# Side-chain substitutions in a nanobody against a Bacillales single-stranded DNA-binding protein

A glutamine on a helix of the target, a single-stranded DNA-binding protein from Bacillales, meets all three complementarity-determining regions (CDRs) of the starting nanobody. All structures and binding changes described here are computed, not measured.

Target sequence: MQNLMFVGRLTKEPNLTYSNGIAKCTFPVAVESRVGSQKRIDYLPVVLWRQAAENAAQYLVKGQRVGINGRIKTGSYEINGGPKVPSFEVEALDVQYYDAPKRN

Starting nanobody: QVQLQESGGGLVQAGGSLRLSCTTSGFTFSDYNGSWFRQAPGEEREFVGRIRPDGGSTRYADSVKGRFTISRDNAKNTFYLQMNSLKTEDTAVYYCAALDLESFSNYWGQGTQVTVSS

Co-folded model of the target and the binder:
């Protein structure tokens, strides 16, 4: 069982791409927390798929605050001629949008 | 019945301009984002841009920044894509979409062809 929840702000515009008709939207989220007396910022790579990806790309902008409920998805990648490097992303299961423009 | 209908597509020479309209009905468009997407034959769908309900916040894909402008007229339940300095690579079927900011449900139009000739 795995669940990850946080609130933060996008540090870049959402990036929407399609592969074989499947939408993927990625954006890094800066999450501020307190460790002892010090503030700490963690940058979490968020990924959304399909309709949620299209919706996020249409709505979100750099600097916007979001709430993420998701799971950590692990993987690896290789750089030319090098060893595999572990990686992770946060696969969002639910996204809440904050700082939205006025709705009627 | 919810409906989005694109209009204004056609053939235009490179360097020219064209304005697309998306007319909406069957819902209160003033509560929605208006978005434009496009898809050329054999290519994946591409986000073009969007405009929020208040008309003050727009966002554009890098490939169209400075050339395309989105606007909206909430009284007419219509939003627009003004395309300037058109290039042959802008040739595509253009789709409008509306995103409900409460339910995050999308409604899609049927598309209109834009062809840019050299």
């Amino acid at each position: 069982m795995q669940n990850l929840m946080f609130v933060g702000r996008l540090t870049k515009e959402p990036n929407l791409t399609y592969s074989n008709g499947i939408a993927k939207c990625t954006f890094p989220v800066a999450v501020e927390s307190r460790v002892g007396s010090q503030k700490r910022i963690d940058y979490l790579p968020v990924v959304l798929w399909r309709q949620a990806a299209e919706n996020a790309a249409q709505y979100l902008v750099k600097g916007q605050r979001v709430g993420i409920n998701g799971r950590i998805k692990t993987g690896s990648y290789e750089i030319n001629g090098g060893p595999k490097v572990p990686s992770f992303e946060v696969e969002a299961l639910d996204v809440q949008y904050y700082d939205a423009p006025k709705r009627n | 019945q919810v409906q989005l209908q694109e209009s204004g597509g056609g053939l235009v020479q490179a360097g020219g301009s064209l304005r697309l309209s998306c007319t909406t009905s069957g819902f209160t468009f003033s509560d929605y984002n208006g978005s434009w997407f496009r898809q050329a034959p054999g290519e994946e769908r591409e986000f073009v841009g969007r405009i929020r309900p208040d008309g003050g916040s727009t966002r554009y894909a890098d490939s169209v920044k400075g050339r395309f402008t989105i606007s909206r007229d909430n009284a007419k339940n219509t939003f627009y894509l003004q395309m300037n300095s058109l290039k042959t690579e802008d040739t595509a079927v253009y789709y409008c979409a509306a995103l409900d900011l409460e339910s995050f449900s999308n409604y899609w139009g049927q598309g209109t062809q834009v062809t840019v000739s050299s």

Numbering is sequential along each chain and follows no antibody scheme. The glutamine, target Gln58, is initially surrounded by binder Asn33, Ser35, Phe37, Arg50 and Leu99. CDR3 covers neighboring target Asn55 and Tyr59, CDR2 reaches target Glu13, and the framework rests against the target strand bearing Leu16 and Tyr18. Each mutant is compared with its parent, the best design up to that point.

## 1. Pro53Ala and Arg59Tyr

Together, Pro53Ala and Arg59Tyr push predicted binding upward. In CDR2, Arg59 forms a salt bridge with target Glu13 and a hydrogen bond to the backbone of target Ala57, whereas the tyrosine simply rests against Glu13. Binder Arg50 takes over the salt bridge and bonds to the backbone of target Leu60, while binder Phe47 meets target Leu16. Position 53 makes no lasting contact either way. The rearrangement may account for the gain, and both substitutions are kept.

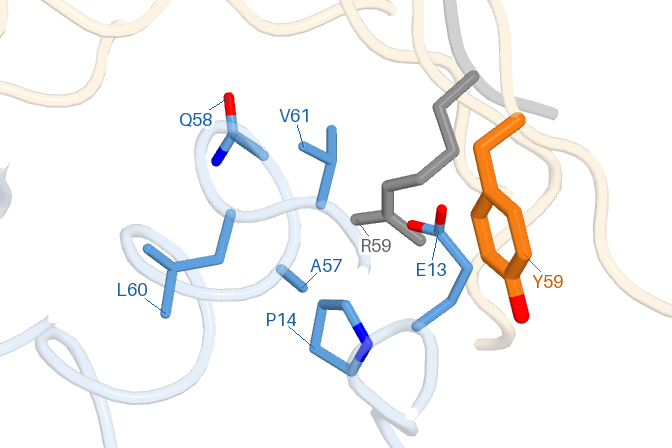
Arg59Tyr near target Glu13, Pro14 and Ala57, with the old side chain gray, the new one orange and target residues blue. In every panel, a dashed line is a polar contact in that particular model; some don't hold up in repeat predictions, and the text doesn't count them.

## 2. Glu102Gly and Asn106Thr

Glu102Gly with Asn106Thr is predicted to make the nanobody a tighter binder than its parent. In CDR3, Asn106 hydrogen-bonds to target Asn55 alone, while threonine reaches both Asn55 and Gln58. Binder Phe104 also settles against target Asn55 and Tyr59. A compact hydroxyl side chain may suit this helix, although glycine at 102, which has no stable contact, could help by freeing the loop. Both substitutions are carried forward.

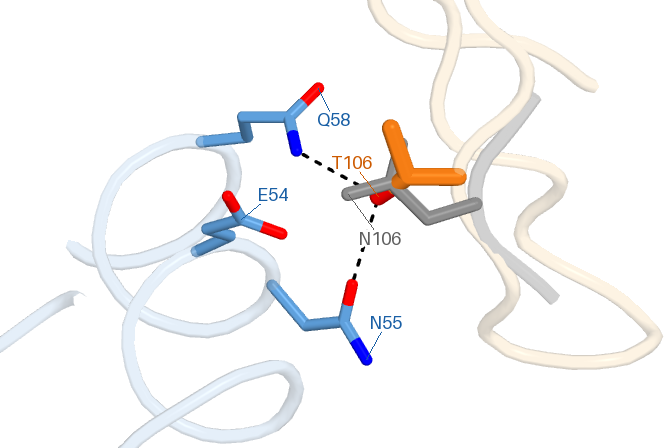
Asn106Thr beside target Glu54, Asn55 and Gln58.

## 3. Thr58Lys and Tyr59Arg

The binder receives Thr58Lys and Tyr59Arg, and predicted binding is essentially unchanged. Arg59 recovers its salt bridge with target Glu13, but binder Arg50 loses its own, and binder Phe47 leaves target Leu16. Binder position 58 stays out of the interface. The arginines appear to trade one acidic partner with no net benefit, and the parent is retained.

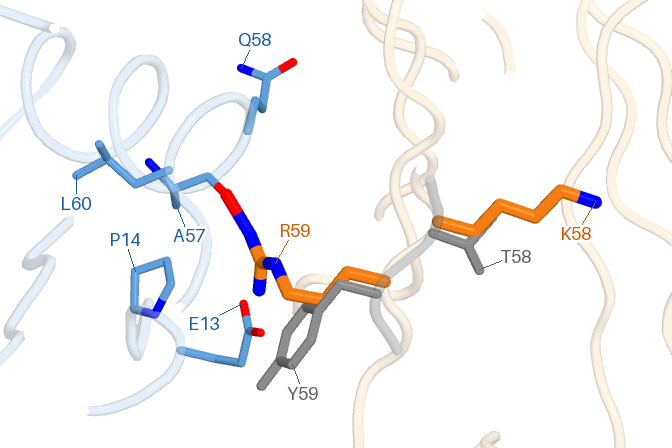
Tyr59Arg and Thr58Lys with target Glu13, Pro14 and Ala57.

## 4. Arg50Asp and Tyr59Arg

Computationally, the binder carrying Arg50Asp and Tyr59Arg binds far less favorably than the parent. The parent's Arg50 pairs with target Glu13, lies against Gln58 and bonds to the Leu60 backbone. The mutant cannot be placed reliably, so its contacts are unknown. Aspartate is plausibly too short for those interactions and may repel Glu13. Neither substitution is kept.

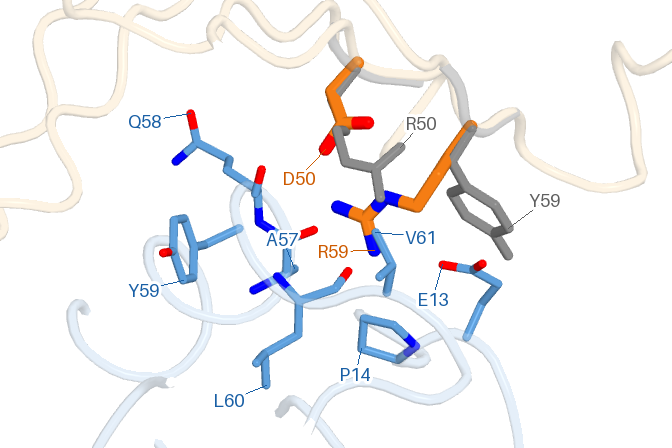
Arg50Asp and Tyr59Arg laid onto the parent's pose, near target Glu13, Gln58 and Leu60.

## 5. Ser35Glu, Tyr59Asn and Thr106Tyr

The Ser35Glu, Tyr59Asn and Thr106Tyr mutant is a much weaker predicted binder than the parent. Binder Ser35, in CDR1, and Thr106 both hydrogen-bond to target Gln58 in the parent, and binder Tyr59 leans on target Glu13. No dependable complex emerges for the mutant. Larger residues in place of two small hydroxyl side chains could crowd Gln58, but the three effects cannot be separated. The parent stands.

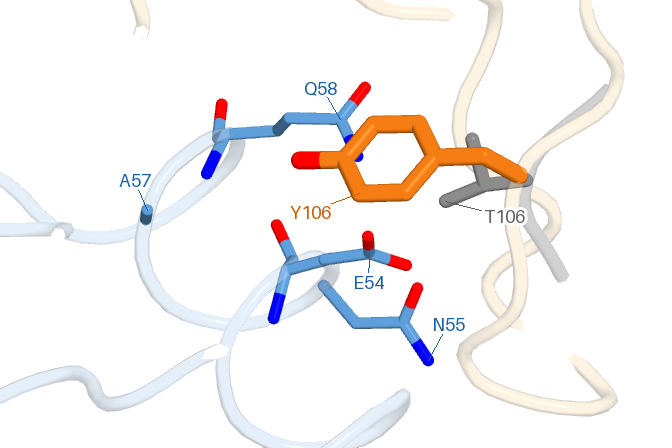
Thr106Tyr laid onto the parent's pose, beside target Glu54, Asn55 and Gln58.

## 6. Ser105Thr and Thr106Asn

Ser105Thr and Thr106Asn push modelled binding downward. Asn106 keeps the hydrogen bond to target Gln58 but drops the one to Asn55, and position 105 loses its faint contact with Asn55. Binder Phe104 also stops packing against that residue, and binder Arg50 releases the target Leu60 backbone. A poorer hold on Asn55 is a reasonable explanation. The pair is discarded.

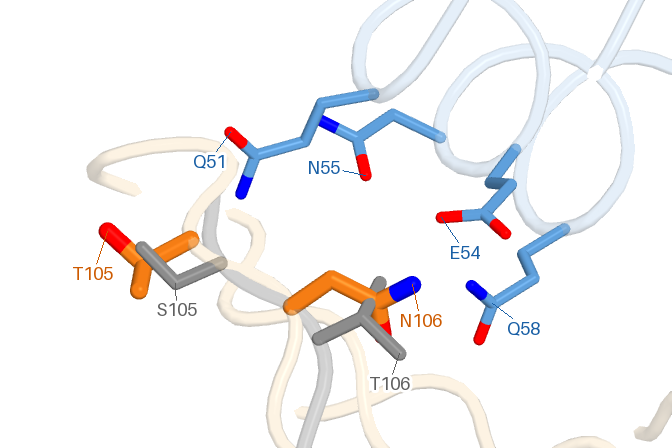
Thr106Asn and Ser105Thr with target Gln51, Asn55 and Gln58.

## 7. Arg52Gln, Tyr59His and Phe104Glu

Arg52Gln, Tyr59His and Phe104Glu are expected to make the nanobody a looser binder. Glu104 bonds through its backbone to target Gln51 and Asn55 but lacks the ring's packing against target Asn55, Tyr59 and Tyr97. In CDR2, Gln52 only grazes target Tyr59 and Val61, where arginine bonds to the Tyr59 backbone. His59 still meets target Glu13, while binder Ser35 loses its bond to target Gln58. Any of these losses could contribute, and the parent is retained.

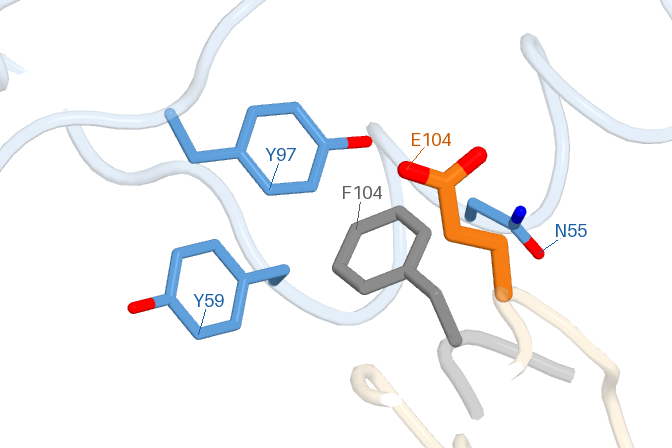
Phe104Glu with target Asn55, Tyr59 and Tyr97.

## 8. Ser35Ala, Ser57Arg and Phe104Leu

Ser35Ala, Ser57Arg and Phe104Leu are introduced, and the predicted outcome is a steep decline. With no trustworthy placement of the mutant, only the parent's contacts offer clues. Alanine lacks the hydroxyl that suits target Gln58, leucine offers no aromatic face to target Tyr59 and Tyr97, and arginine brings positive charge to a CDR2 position that skims target Arg103. None is carried forward.

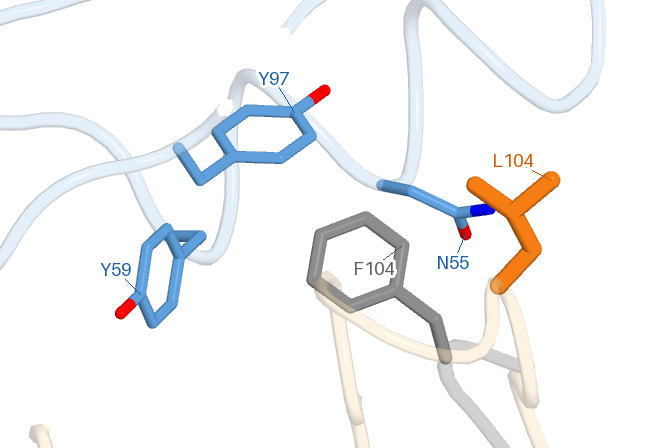
Phe104Leu laid onto the parent's pose, among target Asn55, Tyr59 and Tyr97.

## 9. Ala98Thr and Phe104His

In the computation, the binder carrying Ala98Thr and Phe104His binds comparably to the parent. Position 98 in CDR3 only brushes target Gln58 in either form. His104 gives up the phenylalanine's packing but keeps the backbone bond to target Asn55 and adds one to target Gln51. Binder Glu44 gains packing against target Asn20, while binder Arg50, Leu99 and Thr106 all shed interactions. The contacts do not explain why these losses are tolerated. The parent stays.

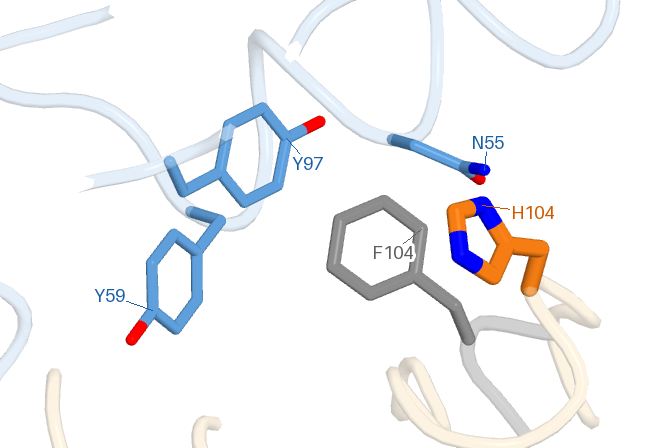
Phe104His with target Asn55, Tyr59 and Tyr97.

## 10. Ala97Asn and Phe104Tyr

Set against the parent, the Ala97Asn and Phe104Tyr mutant is a far weaker predicted binder. Binder Ala97, at the base of CDR3, hardly reaches target Gln58, while Phe104 lies against target Asn55, Tyr59 and Tyr97. The mutant's binding geometry is uncertain. Asparagine may disturb the loop's footing, or the added ring hydroxyl may fit poorly. Both substitutions are dropped.

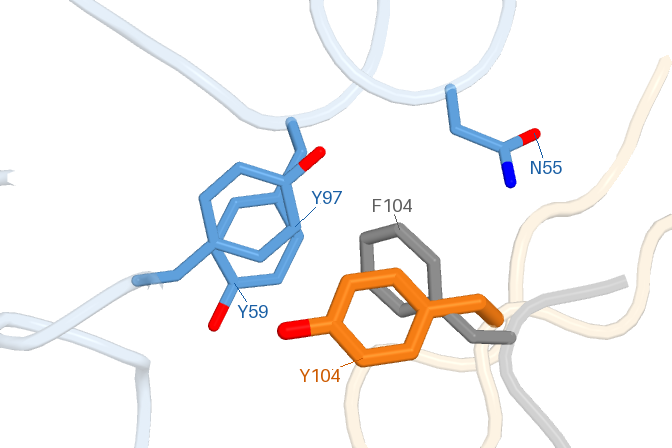
Phe104Tyr with target Asn55, Tyr59 and Tyr97.

## 11. Arg52Trp and Thr106Leu

Arg52Trp and Thr106Leu drive predicted binding sharply downward. The mutant has no reliable docked arrangement, but leucine cannot reproduce the side-chain hydrogen bonds of Thr106 to target Asn55 and Gln58. Tryptophan also puts a bulky, rigid ring where Arg52 bonds to the backbone of target Tyr59. Either change could be responsible, and neither is kept.

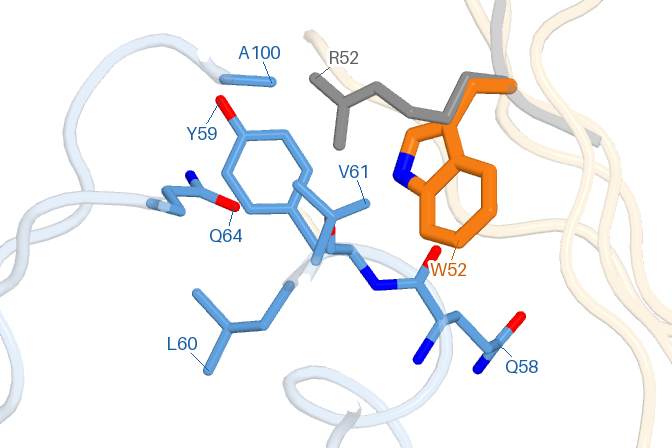
Arg52Trp laid onto the parent's pose, near target Tyr59, Leu60 and Val61.

## 12. Ser30Asp, Arg52Phe and Tyr59Arg

Ser30Asp, Arg52Phe and Tyr59Arg are predicted to make the nanobody a much tighter binder. Phe52 exchanges the arginine's contacts with target Tyr59 for packing against target Val61, a natural nonpolar partner. Arg59 reclaims the salt bridge to target Glu13 from binder Arg50, which now bonds to the target Ala57 backbone. Binder Thr106 adds a backbone bond to target Asn55, although binder Ser35 and Phe47 lose some packing. Position 30 in CDR1 has no persistent contact before or after.

Because Tyr59Arg brings no gain alongside Thr58Lys in mutant 3, the new hydrophobic contact is a tempting explanation, but no substitution is isolated. All three enter the new parent.

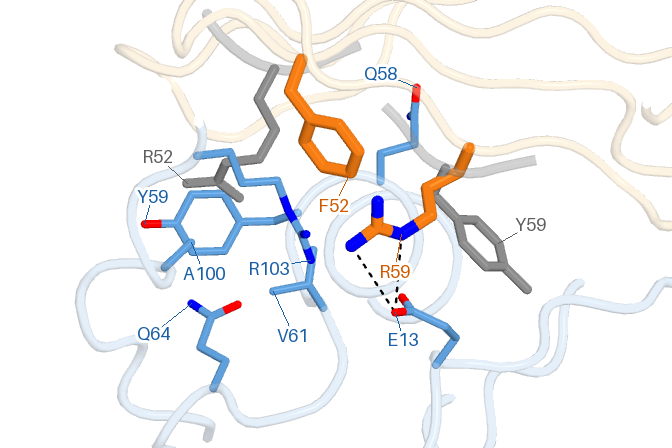
Arg52Phe and Tyr59Arg with target Glu13, Tyr59 and Val61.

## 13. Ser57Arg and Leu99Phe

The binder acquires Ser57Arg and Leu99Phe, and the computed outcome is a large decline. Ser57 rests against target Arg103 in the parent, whereas arginine finds no stable partner, perhaps through charge repulsion. In CDR3, Phe99 touches target Asn55, Gln58 and Tyr59 just as leucine does, while binder Phe37 loses target Tyr18. These modest differences do not fully explain so large a drop. The parent is retained.

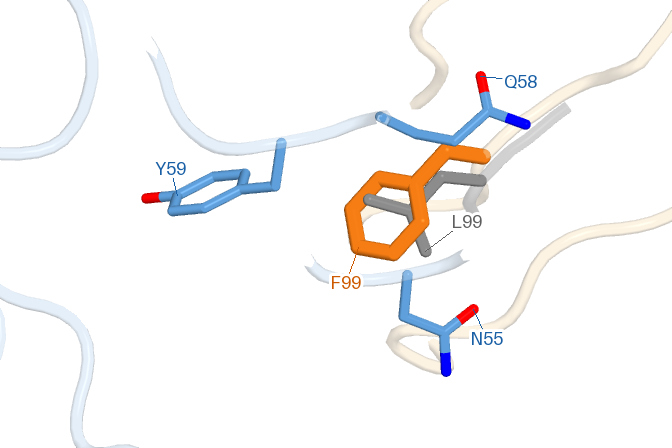
Leu99Phe against target Asn55, Gln58 and Tyr59.

## 14. Arg50Pro and Ala98Val

As modelled, the binder carrying Arg50Pro and Ala98Val binds much less favorably than the parent. Proline scarcely reaches target Ala57 and Gln58 and cannot donate the arginine's hydrogen bond, while Val98 remains marginal to Gln58. Binder Ser35 and Phe47 gain packing, but Thr106 loses its backbone bond to target Asn55 and Trp108 leaves target Glu54. This pattern suggests a shifted seating on the helix. The pair is not kept.

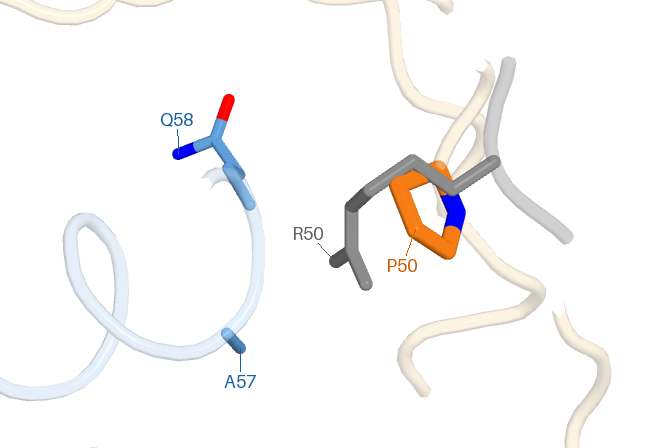
Arg50Pro beside target Ala57 and Gln58.

## 15. Asn33Glu, Arg50Ser and Arg59Ser

The Asn33Glu, Arg50Ser and Arg59Ser mutant is expected to be a far weaker binder than the parent. There, Asn33 and Arg50 bond to the target backbone at Gln58 and Ala57, respectively, and Arg59 pairs with target Glu13. No credible complex is obtained for the mutant. Removing both positive charges and adding a negative one probably suits the Glu13 region poorly. The parent stands.

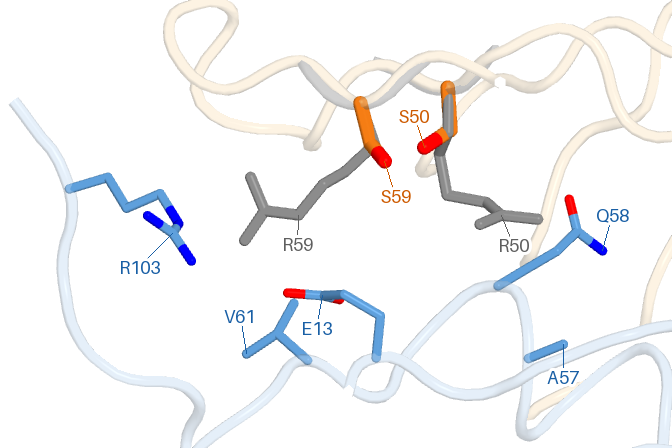
Arg59Ser and Arg50Ser laid onto the parent's pose, near target Glu13, Ala57 and Gln58.

## 16. Ser57Arg, Arg59Lys and Leu99Ile

Ser57Arg, Arg59Lys and Leu99Ile move predicted binding downward. Lysine preserves the salt bridge with target Glu13 but not the packing against it. Ile99, branched closer to the backbone than leucine, keeps target Asn55 and Gln58 yet misses Tyr59. Arg57 trades contact with target Arg103 for a glancing touch on Val61, and binder Phe104 loses packing against target Asn55. Several small losses may add up, and none of the substitutions is kept.

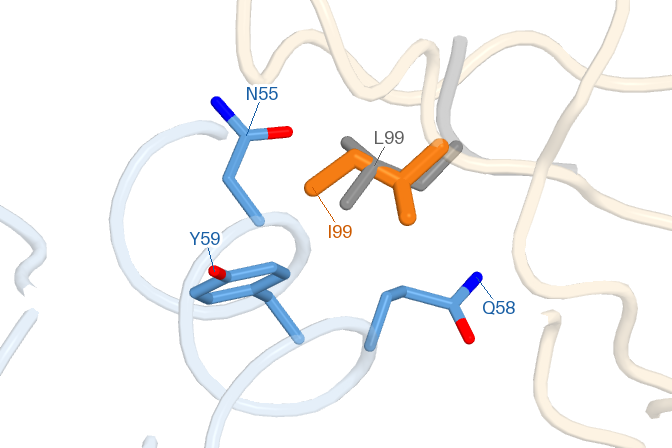
Leu99Ile with target Asn55, Gln58 and Tyr59.

## 17. Arg59Asn and Thr106Lys

Arg59Asn with Thr106Lys is predicted to leave the nanobody a much looser binder. Neutral asparagine cannot form the salt bridge to target Glu13, and a long, charged lysine seems ill suited to the place threonine occupies by target Asn55 and Gln58. Both points are inferences, since the mutant's position on the target is unresolved. The parent is unchanged.

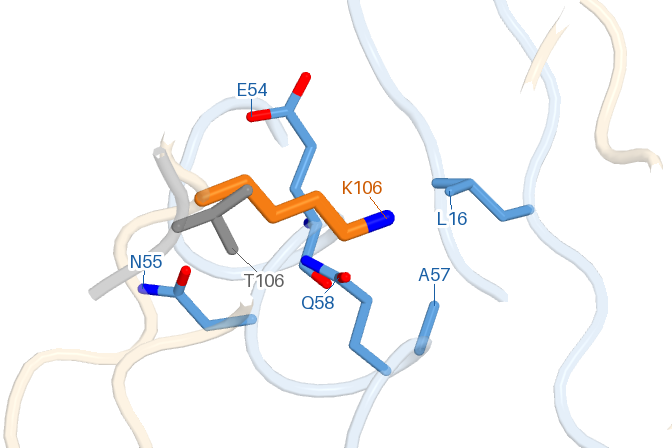
Thr106Lys laid onto the parent's pose, beside target Glu54, Asn55 and Gln58.

## 18. Arg50Thr and Leu99Asn

Arg50Thr and Leu99Asn are introduced, and modelled binding declines steeply. The mutant yields no convincing arrangement with the target. Threonine probably falls short of the target Ala57 backbone that Arg50 reaches, and asparagine removes the nonpolar surface that Leu99 presents to target Asn55, Gln58 and Tyr59. Both are discarded.

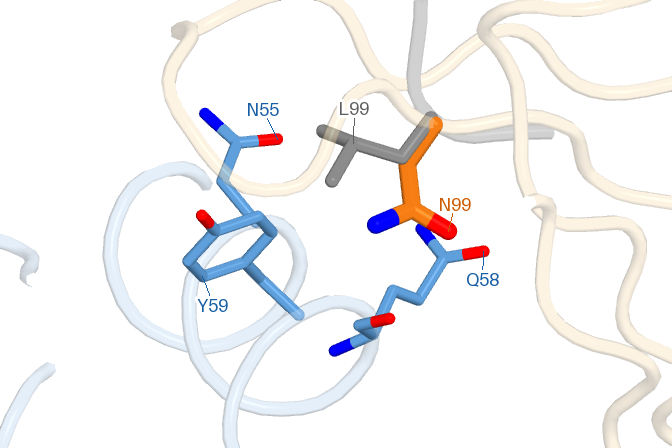
Leu99Asn laid onto the parent's pose, with target Asn55, Gln58 and Tyr59.

## 19. Ala97Gln and Leu101Phe

Computationally, the binder carrying Ala97Gln and Leu101Phe compares very unfavorably with the parent. In the parent's CDR3, Leu101 lies against target Tyr59 and Ala97 is at the fringe of target Gln58. The new contacts cannot be assigned with confidence. As in mutant 10, a larger polar residue at binder position 97 accompanies a large loss, which suggests limited room, though neither mutant isolates it. The parent is retained.

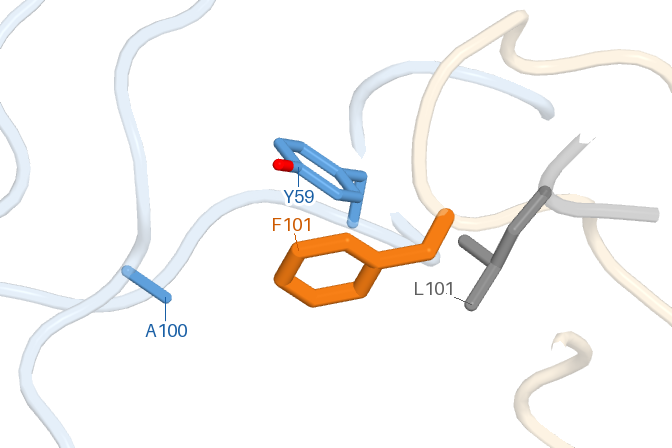
Leu101Phe laid onto the parent's pose, near target Tyr59 and Ala100.

## The resulting design and the target's preferences

The best design overall is mutant 12, which differs from the start by Ser30Asp, Arg52Phe, Pro53Ala, Glu102Gly and Asn106Thr. Its predicted binding is far better than that of the starting nanobody, and its interface is modelled with moderate confidence.

Final nanobody: QVQLQESGGGLVQAGGSLRLSCTTSGFTFDDYNGSWFRQAPGEEREFVGRIFADGGSTRYADSVKGRFTISRDNAKNTFYLQMNSLKTEDTAVYYCAALDLGSFSTYWGQGTQVTVSS

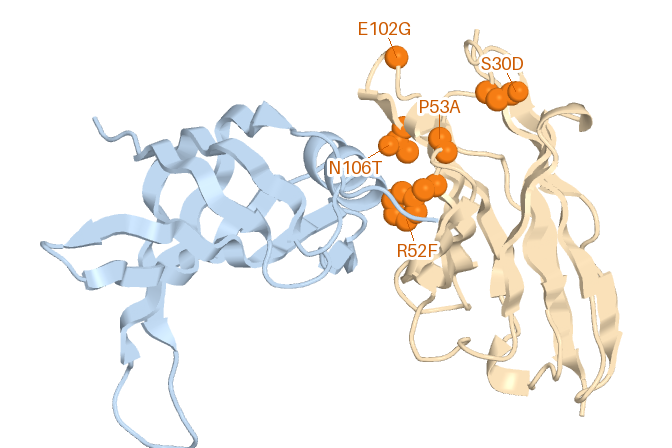
The whole final complex, with the target pale blue, the binder pale orange and side chains that differ from the start as orange spheres.

The predictions favor a binder that surrounds target Asn55 and Gln58 with compact hydrogen-bonding side chains, here Asn33, Ser35 and Thr106. Next to these, nonpolar Leu99, Leu101 and Phe104 cover target Tyr59, although histidine at 104 is tolerated in one combination. In CDR2, the favored set is Arg50 reaching the helix backbone, Phe52 against target Val61, a small Ser57 beside target Arg103, and Arg59 paired with target Glu13. Tyrosine also serves at binder position 59 when Arg50 supplies that salt bridge. Framework Phe37, Glu44 and Arg45 hold the target strand around Tyr18, and Trp108 covers target Glu54.

Every mutant combines substitutions, so the cautions rest on recurring patterns. The predictions disfavor binders that replace Arg50 or Ser35, put arginine at 57, enlarge Ala97, exchange Leu99, or place a larger side chain than threonine at 106.